# Nanobody variants against a DUF1896 domain-containing protein

Target, a DUF1896 domain-containing protein: MKSTEKKELSHFRLKLETYLNEHFPEMSGNNPFITARSDEALTAYCDAVAQGFSHPEAESMASEVLYQGLHFSRYDTLVSVLEREFEQELPSPLPERLAPILLKNKAIQSVFAKYDLTDDFEASPEYEHLYTELTGTIVLLIESNHLPTIGGGNDTV

Starting nanobody, numbered sequentially along its chain: EVQLVESGGGLVQPGRSLTLSCAASGFTFSTSFMGWYRQAPGKQRELVAAIHRRTAFYADSVKGRFTISRDNAKNSIYLQMNSLRPEDTALYYCAKIDFSLSLDLVFTVKDYWGQGTQVTVSS

All structures and binding changes described here were predicted computationally, and none was observed in an experiment.

## Design 1: isoleucine 97 to tyrosine

Mutating isoleucine 97 to tyrosine in CDR3 was predicted to be neutral. Tyr97 rested against target Glu143, but the starting nanobody had no reliable placement with which to compare contacts. The starting sequence was retained.

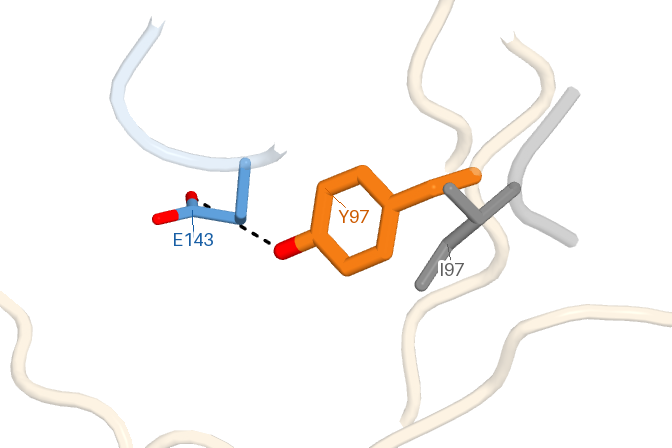
Isoleucine 97 to tyrosine near target Glu143, with the old side chain in gray, the new one in orange and the target residue in blue. Only one of the repeated predictions is pictured each time, with dashes for its possible hydrogen bonds; the discussion ignores those that don't recur across predictions.

## Design 2: phenylalanine 33 to leucine

With phenylalanine 33 changed to leucine in CDR1, the nanobody was predicted to bind more tightly. Its previously uncertain position became defined, with Leu33 against target Val139. A smaller aliphatic side chain may have fitted this hydrophobic spot more easily than a rigid ring. This became the best design so far.

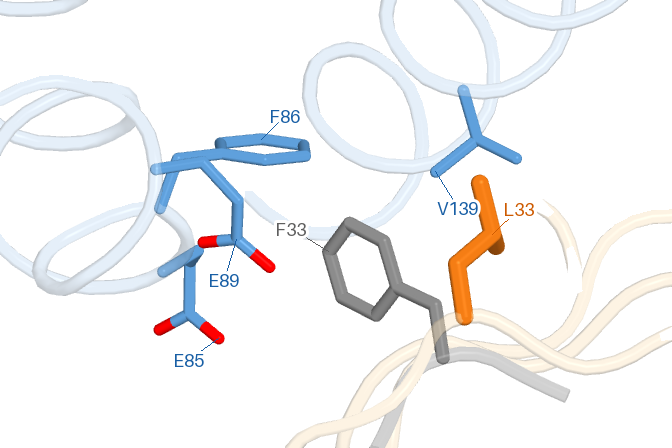
Phenylalanine 33 to leucine, with target Glu85, Phe86, Glu89 and Val139.

## Design 3: histidine 52 to lysine and arginine 53 to glutamate

Two CDR2 mutations, histidine 52 to lysine and arginine 53 to glutamate, left predicted binding about the same. Both original residues had hydrogen-bonded to the backbone of target Glu85, and His52 had also engaged target Phe86 and Glu89. Lys52 formed a salt bridge with Glu89, while Glu53 found no lasting partner. The nanobody shifted, gaining CDR3 packing on target Leu90 and Leu98 but losing contacts at its own Leu47 and Thr55. Gains and losses apparently cancelled, and neither mutation was kept.

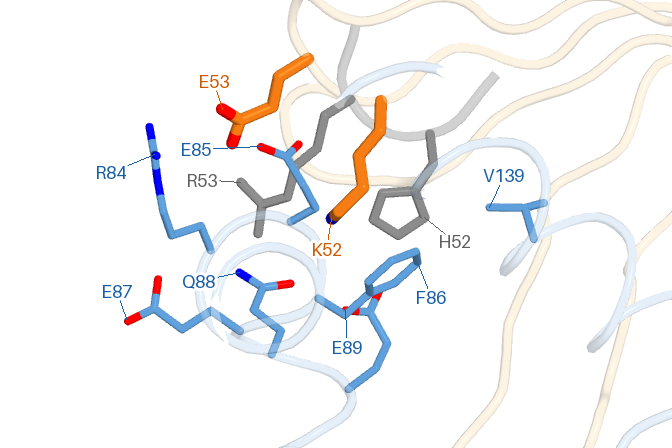
Histidine 52 to lysine and arginine 53 to glutamate, with target Glu85, Phe86 and Glu89.

## Design 4: threonine 55 to leucine and serine 102 to isoleucine

Combining threonine 55 to leucine in CDR2 with serine 102 to isoleucine in CDR3 was strongly disfavored by the calculation. Thr55 had lain against target Thr135, and Ser102 had grazed target Leu94. Afterward the nanobody could not be placed reliably. Either bulkier, nonpolar side chain might have disturbed the fit, but their effects could not be separated. Both were discarded.

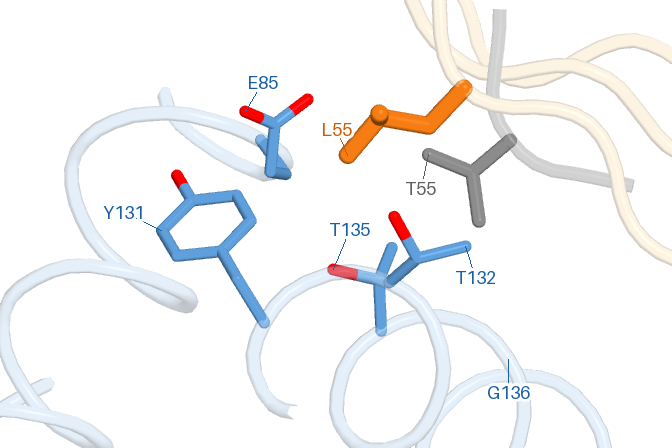
Threonine 55 to leucine, with target Glu85, Thr132 and Thr135.

## Design 5: threonine 31 to histidine

The calculation was indifferent to threonine 31 to histidine in CDR1. Like threonine, histidine packed against target Gln88 and hydrogen-bonded to it, suggesting that either polar side chain could serve. The nanobody moved, and its Arg53 lost the hydrogen bond to the target Glu85 backbone without evident net cost. Thr31 stayed.

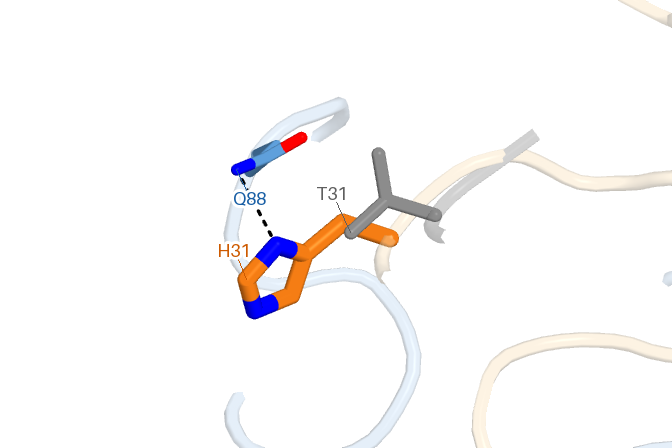
Threonine 31 to histidine beside target Gln88.

## Design 6: arginine 53 to lysine and threonine 55 to asparagine

Arginine 53 to lysine and threonine 55 to asparagine, both in CDR2, were together predicted to be neutral. Position 53 exchanged its contacts with target Glu85 for a hydrogen bond to the target Arg84 backbone and a salt bridge with target Glu87. Position 55 left target Thr135 and hydrogen-bonded to Glu85 instead. The accompanying shift brought nanobody Phe99 onto target Leu90. This acidic stretch seemed to accept alternative polar arrangements, and the pair was not carried forward.

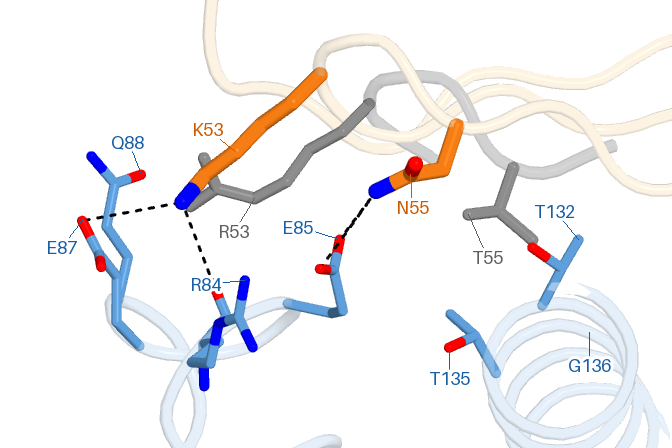
Arginine 53 to lysine and threonine 55 to asparagine, with target Arg84, Glu85, Glu87 and Thr135.

## Design 7: threonine 55 to serine and tyrosine 58 to serine

Predicted binding changed little when threonine 55 and tyrosine 58 in CDR2 were both mutated to serine. Ser55 replaced packing on target Thr135 with a hydrogen bond to target Glu85, whereas position 58 had no persistent contact before or after. The repositioned nanobody gained Phe99 packing on target Leu90, but its Leu47 and Arg53 lost their contacts, plausibly offsetting the gain. The best design so far was unchanged.

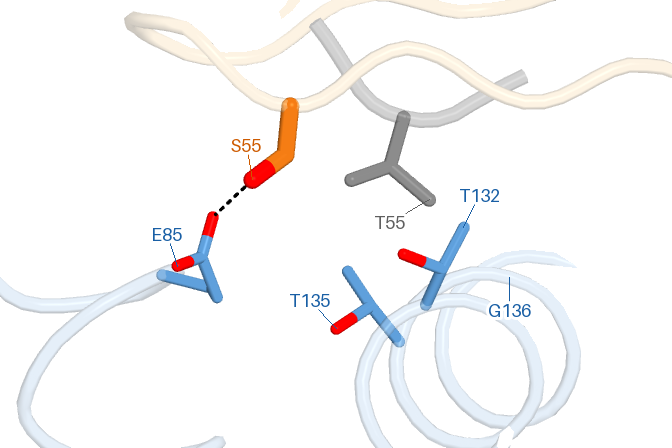
Threonine 55 to serine, with target Glu85, Thr132 and Thr135.

## Design 8: aspartate 111 to lysine

The design carrying aspartate 111 to lysine in CDR3 was predicted to bind far more tightly. Asp111 had made no stable contact. Lys111 formed salt bridges with target Glu143 and Asp155, hydrogen-bonded to the Glu143 backbone, and bonded through its own backbone to target Thr156. Reversing the charge probably turned repulsion from this acidic region into attraction.

The nanobody also shifted, bringing its Val109, Lys110 and Trp113 against the target's C-terminal tail, while its Leu105 left target Arg97. Lys111 joined Leu33 in the best design so far.

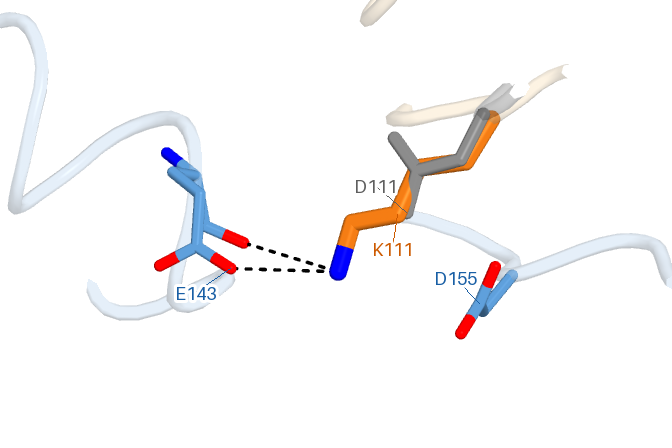
Aspartate 111 to lysine, with target Glu143 and Asp155.

## Design 9: leucine 101 to alanine

Shortening leucine 101 to alanine in CDR3 was neither favored nor disfavored by the calculation. Leu101 had nestled against target Leu90, Leu94, Leu98 and Thr149, a patch that alanine only brushed. Although some other contacts also lapsed, nanobody Phe99 gained packing on target Leu90, and Leu105 on target Arg97 and Leu98. These neighbors may have compensated for the missing bulk. Leu101 was retained.

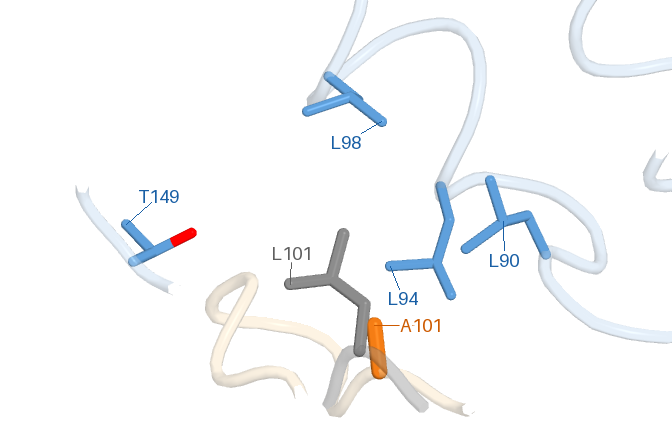
Leucine 101 to alanine, with target Leu90, Leu94, Leu98 and Thr149.

## Design 10: phenylalanine 57 to serine and phenylalanine 107 to glutamine

The calculation favored phenylalanine 57 to serine in CDR2 combined with phenylalanine 107 to glutamine in CDR3. Phe57 had rested on target Gly136 and Leu140; Ser57 still touched Leu140 and hydrogen-bonded to the Gly136 backbone. Phe107 had packed against target Ile142, Asn145 and Leu147, with a main-chain hydrogen bond to target Ile150. Gln107 instead bonded to the backbones of Ile142 and Leu147 while lying along target Asn145, Leu147 and Pro148.

The new hydrogen bonds may have outweighed losses elsewhere, including the salt bridge from Lys111 to target Asp155, although this comparison could not apportion the benefit. Both mutations were carried forward.

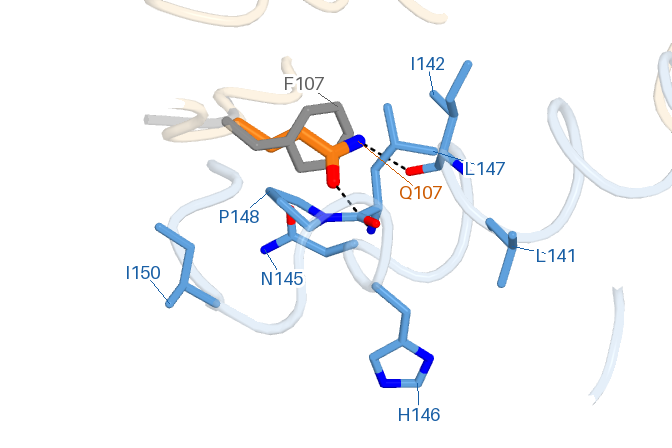
Phenylalanine 107 to glutamine, with target Ile142, Asn145, Leu147 and Pro148.

## Design 11: leucine 101 to isoleucine and tyrosine 112 to aspartate

In CDR3, leucine 101 to isoleucine together with tyrosine 112 to aspartate was predicted to be neutral. Ile101 met target Leu90, Leu94 and Leu98 just as leucine had, consistent with their similar chemistry, and neither residue at 112 engaged the target consistently. Nanobody Thr31 and Arg53 lost hydrogen bonds, while Leu105 gained contact with target Leu98. Neither mutation was adopted.

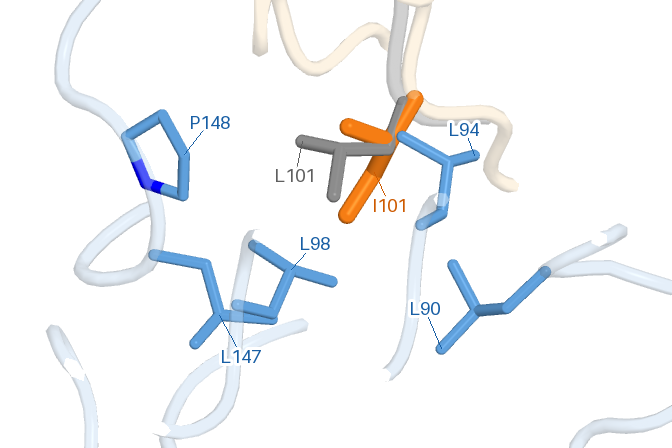
Leucine 101 to isoleucine, with target Leu90, Leu94 and Leu98.

## Design 12: serine 57 to phenylalanine

When serine 57 was returned to phenylalanine in CDR2, the nanobody was predicted to bind more weakly. The ring lay on target Gly136 and Leu140 but could not supply serine's hydrogen bond to the Gly136 backbone. Nanobody His52 also lost contact with target Val139, although Arg53 regained packing on target Glu85. This reversal isolated a contribution from Ser57 in the presence of Gln107, probably through its hydroxyl group or small size. Ser57 remained.

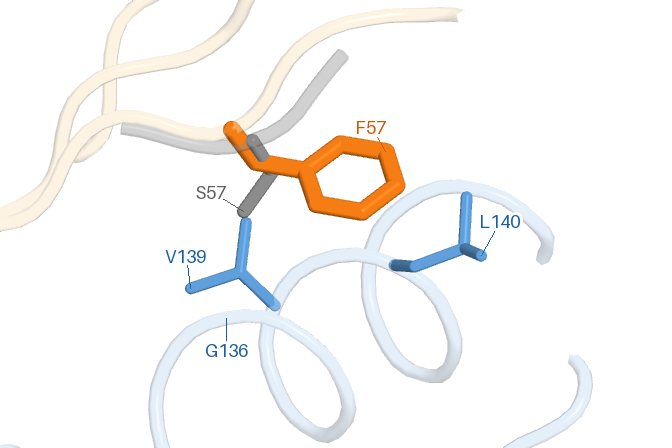
Serine 57 to phenylalanine, with target Gly136, Val139 and Leu140.

## Design 13: leucine 101 to aspartate

The CDR3 mutation of leucine 101 to aspartate was predicted to be deleterious. Of target Leu90, Leu94 and Leu98, aspartate reached only Leu94, and nanobody Gln107 lost its contacts with target Ile142 and Asn145. Because alanine had been tolerated in an earlier background, the likely cost was placing a charge among leucines, more than losing bulk. The mutation was dropped.

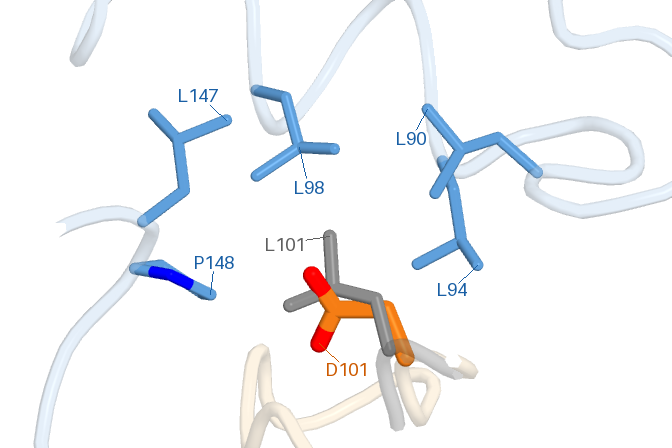
Leucine 101 to aspartate, with target Leu90, Leu94 and Leu98.

## Design 14: tyrosine 112 to histidine

No appreciable change in binding was predicted for tyrosine 112 to histidine in CDR3. Neither ring held a lasting contact with the target, which suggested that this side chain contributed little to the interface. Tyr112 was kept.

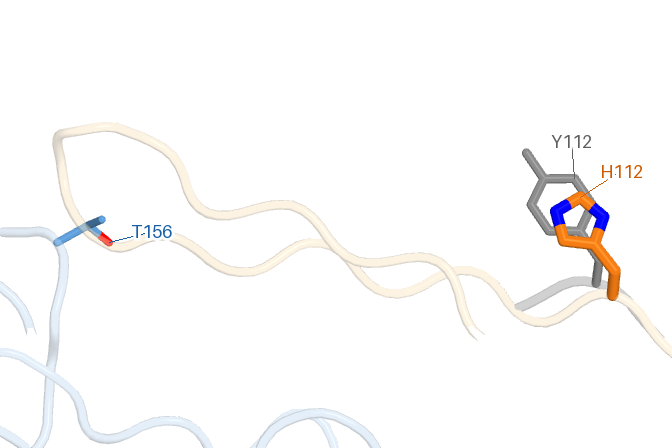
Tyrosine 112 to histidine, with target Thr156.

## Design 15: leucine 103 to glutamine and valine 109 to methionine

With leucine 103 changed to glutamine and valine 109 to methionine in CDR3, predicted binding roughly matched that of the best design so far. Gln103 lost packing on target Pro93 but preserved contact with target Leu94 and the hydrogen bond from its backbone to target Arg97. Val109 had only skimmed target Ile142 and Asn145, whereas Met109 reached target Glu143. That gain may have been offset as nanobody Lys111 lost its bond to the Glu143 backbone and Leu105 left target Ile101. The pair was set aside.

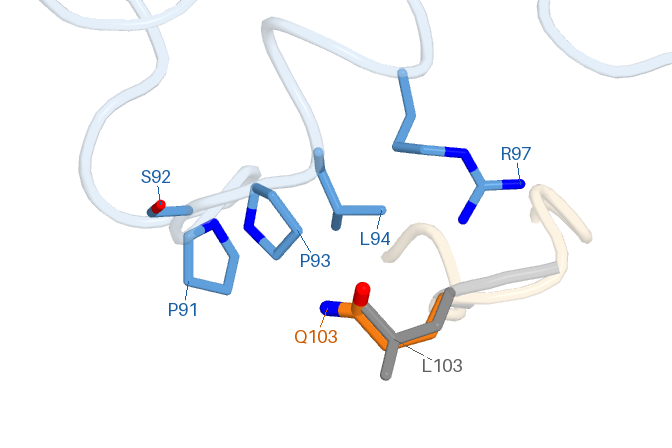
Leucine 103 to glutamine, with target Pro93, Leu94 and Arg97.

## The final design and the target's preferences

Design 10 was the best overall, combining phenylalanine 33 to leucine, phenylalanine 57 to serine, phenylalanine 107 to glutamine and aspartate 111 to lysine. It was predicted to bind far more tightly than the starting nanobody, with moderate confidence in the modelled interface.

Final sequence: EVQLVESGGGLVQPGRSLTLSCAASGFTFSTSLMGWYRQAPGKQRELVAAIHRRTASYADSVKGRFTISRDNAKNSIYLQMNSLRPEDTALYYCAKIDFSLSLDLVQTVKKYWGQGTQVTVSS

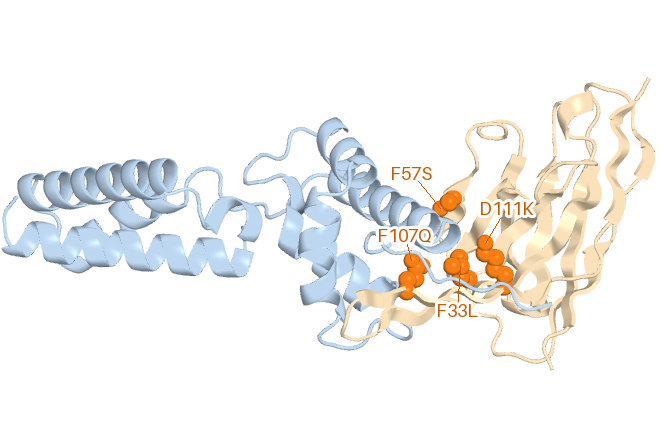
The whole final complex, with the target in pale blue, the nanobody in pale orange and side chains differing from the start as orange spheres.

The predictions favored a positive charge at nanobody position 111 facing target Glu143, which framework Tyr37 and Leu47 also contacted. They preferred leucine at 33 against target Val139 and a small hydrogen-bond donor at 57 beside target Gly136. Gln107 bonded to the target backbone, although its separate benefit was not established. Hydrophobic Phe99, Leu101, Leu103 and Leu105 of CDR3 covered the target surface around Leu90, Leu94, Leu98 and Ile101, while the nanobody's Thr31, His52 and Arg53 met the target's acidic stretch around Glu85 and tolerated other polar residues.

The calculation disfavored aspartate at nanobody positions 101 and 111, phenylalanine at 33 and 57, and, strongly, the pairing of leucine at 55 with isoleucine at 102.